# A nanobody against a putative HNHc nuclease: reading the interface one mutation at a time

The target is a putative HNHc nuclease from the bacterium Mitsuokella, and the chain used here may be one domain of it: MGEIFAGKIMKIEGGRMWIVADAPPEELAAYRKYRDVLIECRDGRLRSLQQLRKAYVLLNAISAWSGYTPVEATKEMMKMAFRASVITLQEGLPSLASMDMTECRKFIDFLVRFCVENNVPLYKVGMYDLAEDIPAYIYQCLLHKRCAVCGRRADLHHVDHIGMGGNRHTTGHLGRRALPLCREHHTILHTMPEQEFMDQYHLVPIPIDHRIAKVYRLNERSEKDASDSHRENP

The binder is a nanobody of 116 residues, and the starting design read: QVQLVESGGGLVRTGGSLRLSCAASGSISSFNVMKWYRQAPGLQREWIATIGANGKTNYASSVEGRFTGSRENEETVYLYLNNLEPEDTAVYYCEVFDFLAFRSYWGQGTQVTVSS

Numbering ran sequentially along each chain, so nanobody positions may differ from standard antibody schemes.

The site on the target was largely hydrophobic. Trp65 and Ser66 lay at its centre, at a helix end, with Gly67 and Tyr68 in the loop that followed. Met77, Met78 and Ala81 came from one nearby helix, Phe110 and Phe114 from another. Asn118 and Asn119 added a polar edge.

In the starting design, all three binding loops of the nanobody took part. In CDR1, phenylalanine 31 lay against Tyr68 and Met77, valine 33 against Trp65 and Ser66, and lysine 35 hydrogen-bonded to Asn118. In CDR2, threonine 50 met Trp65, and alanine 53 shared a backbone-to-backbone hydrogen bond with Ser66. In CDR3, phenylalanines 97, 99 and 102 covered the helices. Tryptophan 47, from the framework, rested on Asn119.

Structures and outcomes alike were computed by a prediction model, not measured, and real binding may differ. Each mutation was made on the template, meaning the best design so far.

## Around Trp65 and Ser66

The valine 33 to alanine variant was predicted to show far weaker binding than the template, which stayed unchanged. Valine 33, in CDR1, had packed against the target's Trp65 and Ser66. With alanine there, the model gave no placement it could trust, so no new contacts can be read. Alanine is smaller, and the likely cost was lost hydrophobic contact with Trp65.

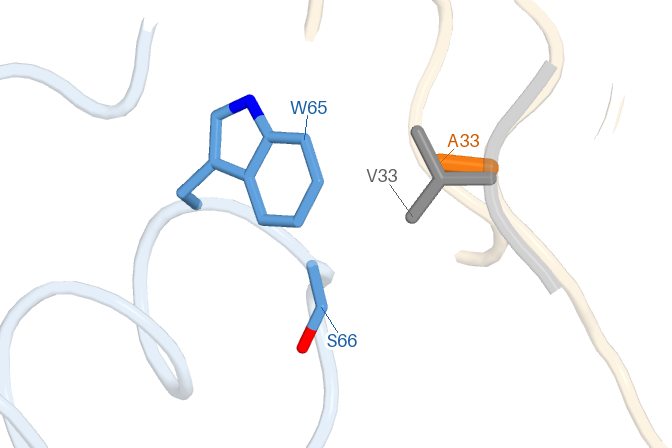
Close-up of valine 33 to alanine, laid onto the earlier design's pose: old side chain gray, new one orange, and the target's Trp65 and Ser66 blue. Here and below, any dashes link polar atoms that lie close in one sampled model; the text goes by what most predictions agree on, which may be fewer bonds.

The next design paired valine 33 to alanine with phenylalanine 99 to leucine. When it came to this pair, predicted binding to the target got much worse, and the template was kept. Phenylalanine 99, in CDR3, had touched Ile62, Trp65, Ser66, Met78 and Phe114. The pose was again too uncertain to show what replaced those contacts. Since alanine 33 had fared as badly alone, it may account for the result, and the pair says little about leucine 99.

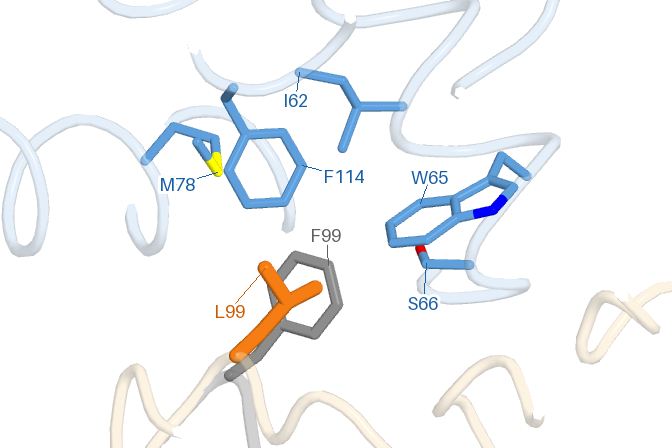
Close-up of phenylalanine 99 to leucine, with the target's Ile62, Trp65, Ser66, Met78 and Phe114.

With glycine 52 to arginine, the predicted interface was plausibly far less stable than before, and the template did not change. Glycine 52, in CDR2, had only grazed Trp65 and Ser66. No reliable pose emerged for arginine. Glycine has no side chain to speak of, so a long, charged one probably could not be fitted so close to the target.

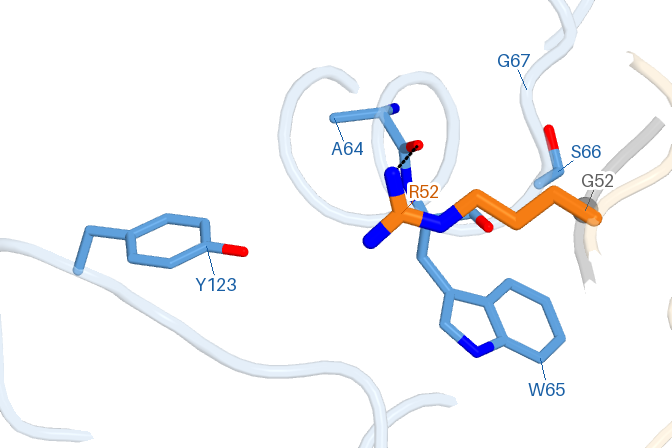
Close-up of glycine 52 to arginine, with the target's Ala64, Trp65, Ser66, Gly67 and Tyr123.

## The hydrophobic face of CDR3

If the template was edited by phenylalanine 99 to asparagine, it was expected to bind the target far less strongly, so the mutation was dropped. The phenylalanine had sat among Ile62, Trp65, Met78 and Phe114, with Ser66 the one polar neighbour. The model could not settle on a position for the variant. Asparagine is polar, and probably a poor substitute for an aromatic ring in such greasy company.

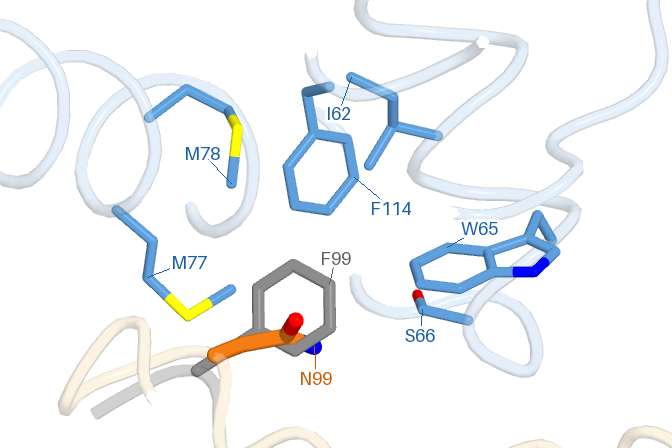
Close-up of phenylalanine 99 to asparagine, with the target's Ile62, Trp65, Ser66, Met77, Met78 and Phe114.

Binding to the target was then assessed for the phenylalanine 99 to tyrosine variant; it was predicted to bind less strongly than the template, which was retained. Here the pose could be read. Tyrosine 99 still met Trp65, Ser66 and Phe114 and picked up Met77, but it lost Ile62 and Met78. Elsewhere, phenylalanine 102 of the binder also let go of Met78. Tyrosine keeps the ring and adds a hydroxyl, and that polar group may be unwelcome beside these hydrophobic residues.

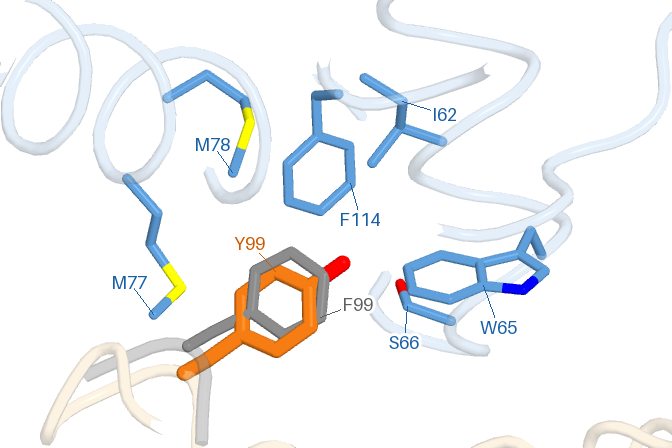
Close-up of phenylalanine 99 to tyrosine, with the target's Ile62, Trp65, Ser66, Met77, Met78 and Phe114.

The phenylalanine 99 to serine variant was expected to show far weaker binding than the template, and it was not carried forward. The same five target contacts were at stake, and no dependable pose was found to show what became of them. Serine is both small and polar, so it could probably offer little to the hydrophobic side chains that the phenylalanine had covered.

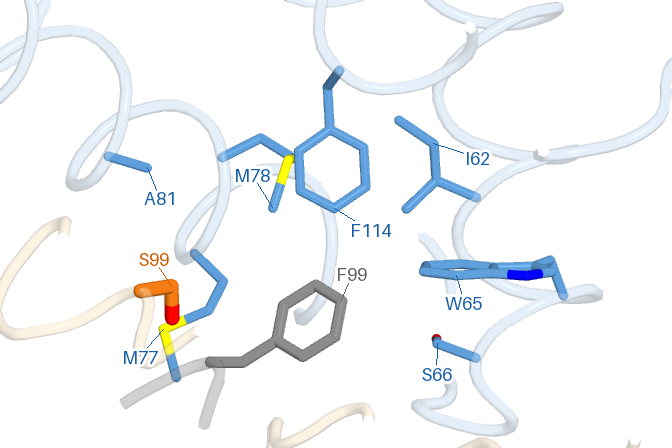
Close-up of phenylalanine 99 to serine, with the target's Ile62, Trp65, Ser66, Met77, Met78, Ala81 and Phe114.

## From Trp65 to Tyr68

Now, when it came to threonine 50 to glutamate, predicted binding to the target got much worse, and the template stood. Threonine 50, in CDR2, had packed against Trp65. The variant's own contacts are unknown, because its pose was not credible. Glutamate is larger and negatively charged, and that charge was probably poorly suited to a place against a tryptophan ring.

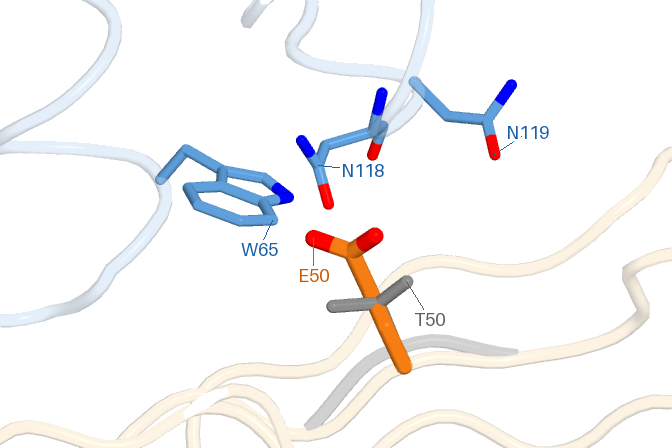
Close-up of threonine 50 to glutamate, laid onto the earlier design's pose, with the target's Trp65, Asn118 and Asn119.

The predicted interface after phenylalanine 99 to alanine was plausibly far less stable than before, and the template again held. Phenylalanine 99 was still the residue spanning Ile62, Trp65, Ser66, Met78 and Phe114, and the model lost confidence in the pose without it. Alanine is hydrophobic, so polarity cannot be the complaint here; it was probably too small to fill the space.

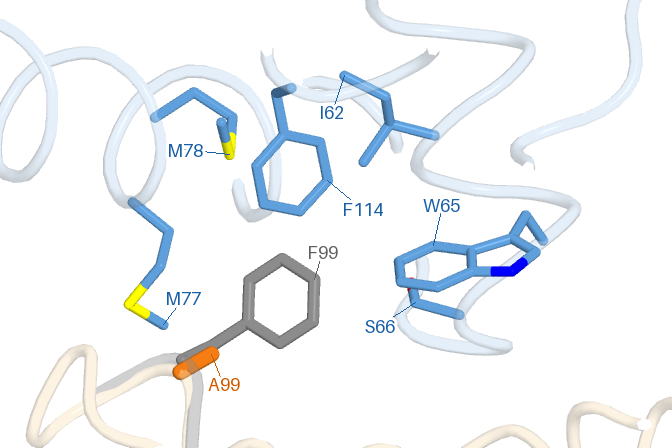
Close-up of phenylalanine 99 to alanine, with the target's Ile62, Trp65, Ser66, Met77, Met78 and Phe114.

If the template was edited by phenylalanine 31 to isoleucine, it was expected to bind the target more strongly, and this variant became the new template. Phenylalanine 31, in CDR1, had touched Tyr68 and Met77; isoleucine 31 kept only Tyr68. Phenylalanine 99 of the binder took up Met77 instead, while the hydrogen bond from lysine 35 to Asn118 disappeared. Isoleucine is hydrophobic but less bulky, which may have left Met77 open to phenylalanine 99. The contacts alone do not fully explain the gain.

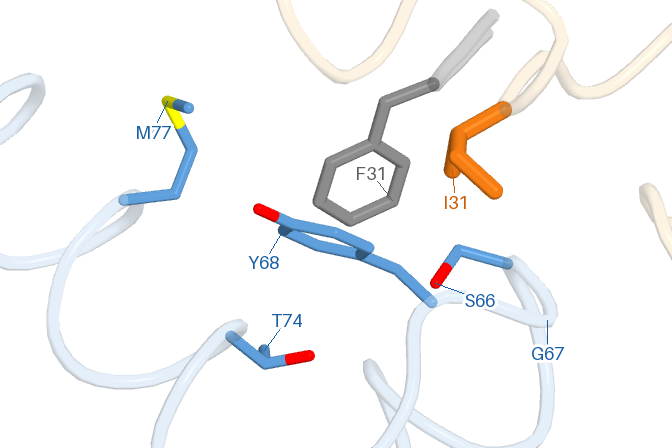
Close-up of phenylalanine 31 to isoleucine, with the target's Ser66, Gly67, Tyr68, Thr74 and Met77.

## CDR2 and the stretch from Ala64 to Tyr68

It was binding to the target that was assessed for the asparagine 58 to aspartate variant; it was predicted to bind less strongly than the template, so isoleucine 31 went forward without it. Residue 58, near the end of CDR2, made only slight contact with Pro121 before and after. The side chain of asparagine 54 gained a hydrogen bond to the backbone of Gly67, but phenylalanine 99 lost Tyr68. Aspartate brought a negative charge with no visible partner on the target, a possible cost, though the contacts leave the result largely unexplained.

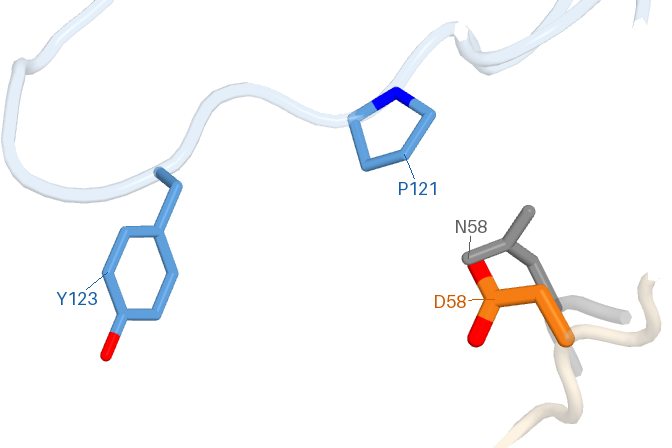
Close-up of asparagine 58 to aspartate, with the target's Pro121 and Tyr123.

The next design combined glycine 52 to arginine with phenylalanine 99 to aspartate. This variant was predicted to show far weaker binding than the template, which remained in place. On this template, phenylalanine 99 had touched Ile62, Ser66, Tyr68, Met77 and Met78, and glycine 52 had barely met Trp65 and Ser66. No trustworthy pose was available for the pair. Arginine 52 had already done as badly alone, so aspartate's share is unknown, although a charge among those hydrophobic residues would probably not help.

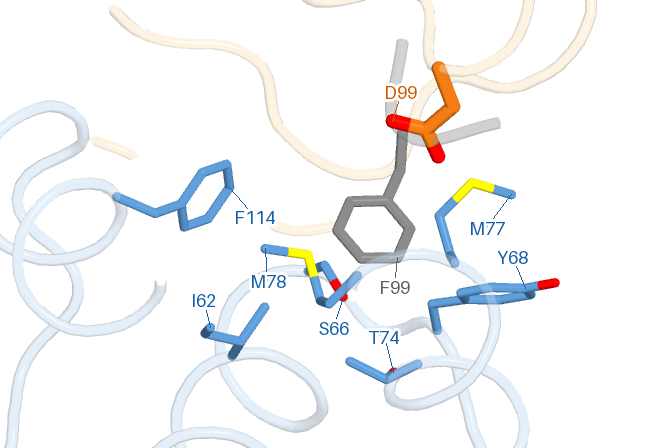
Close-up of phenylalanine 99 to aspartate, laid onto the earlier design's pose, with the target's Ile62, Ser66, Tyr68, Thr74, Met77, Met78 and Phe114.

Another CDR2 design joined alanine 53 to isoleucine with lysine 56 to asparagine. When it came to this pair, predicted binding to the target got better, and both mutations entered the template. Residue 53 kept its backbone hydrogen bond with Ser66, while its side chain, formerly against Gly67 alone, now covered Ser66, Gly67 and Tyr68. Lysine 56 had made no steady contact; the side chain of asparagine 56 hydrogen-bonded to the backbone of Ala64 and Trp65. Wider hydrophobic cover and new polar contacts may both have helped, but this design cannot separate the two.

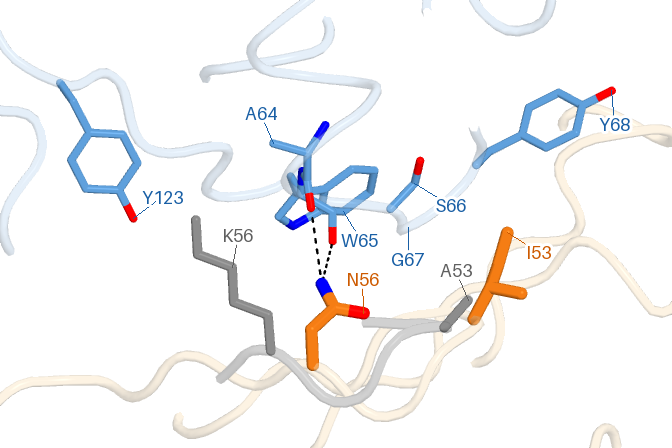
Close-up of alanine 53 to isoleucine and lysine 56 to asparagine, with the target's Ala64, Trp65, Ser66, Gly67, Tyr68 and Tyr123.

## Further along CDR3

The predicted interface after alanine 101 to arginine was plausibly about as stable as before, and the template was left as it was. Neither alanine 101 nor arginine 101 made steady contact with the target. A side chain that reaches nothing there would be expected to change little, even a long, charged one.

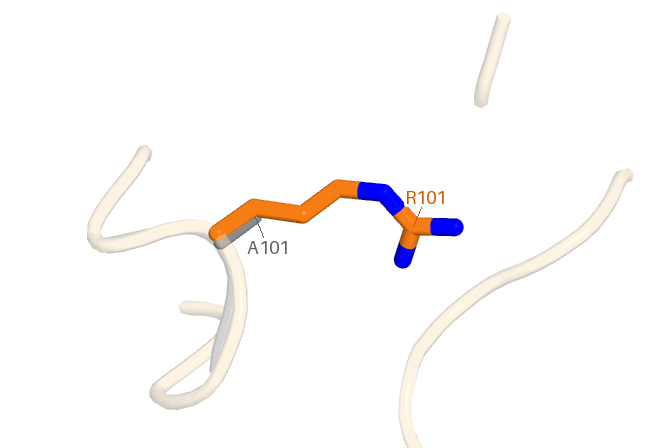
Close-up of alanine 101 to arginine, where no target residue is close enough to be drawn.

If the template was edited by phenylalanine 99 to leucine, this time with valine 33 intact, it was expected to bind the target more strongly, and leucine 99 was adopted. On this template, phenylalanine 99 had lain against Ser66 and Tyr68. Leucine 99 met Met77 instead, a contact that leucine 100 of the binder gave up. Leucine stays hydrophobic with less bulk, which may suit this spot, yet the contact changes do not clearly account for the gain.

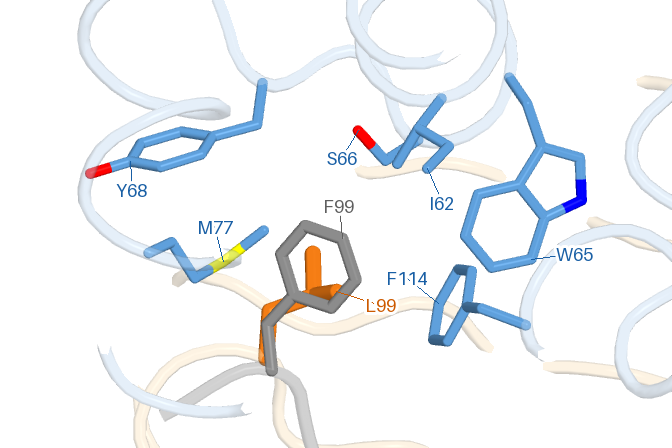
Close-up of phenylalanine 99 to leucine, with the target's Ile62, Trp65, Ser66, Tyr68, Met77 and Phe114.

## The design in full

The overall best design carried isoleucine 31, isoleucine 53, asparagine 56 and leucine 99, and was predicted to bind far more strongly than the start: QVQLVESGGGLVRTGGSLRLSCAASGSISSINVMKWYRQAPGLQREWIATIGINGNTNYASSVEGRFTGSRENEETVYLYLNNLEPEDTAVYYCEVFDLLAFRSYWGQGTQVTVSS

Its modelled interface was confident. The hydrogen bond from lysine 35 to Asn118 was present again, and the backbone of glycine 42, in the framework, hydrogen-bonded to Arg217.

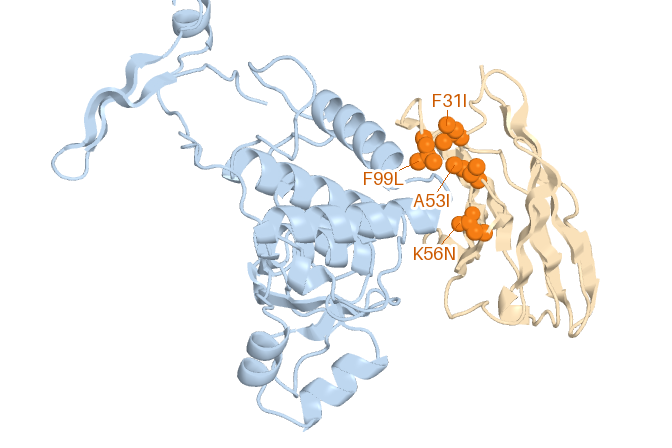
The whole final complex, target pale blue and binder pale orange, with the side chains that differ from the start as orange spheres.

## What this target wants from a binder

The predictions favor a hydrophobic centre with a few well-placed polar contacts. Position 33 should keep valine against Trp65 and Ser66, since alanine appeared too small. Position 99 wants a hydrophobic side chain of some size: leucine did best, on the later template, while alanine, serine, asparagine and even tyrosine were predicted to weaken binding. Aspartate failed there only alongside arginine 52, so its own effect stays open.

At position 31, isoleucine against Tyr68 was favored over phenylalanine. In CDR2, isoleucine 53 and asparagine 56 are best kept together, because their separate worth is unknown. Glycine 52 should not become arginine, and glutamate is best avoided at position 50, beside Trp65. Aspartate at position 58 also looked unfavorable, for reasons less clear. Position 101 seems tolerant, having taken arginine with little predicted change.

Phenylalanines 97 and 102, on the helix residues around Phe114, and tryptophan 47, on Asn119, kept their places in the final model. They were never varied, so keeping them is a cautious choice rather than a tested rule.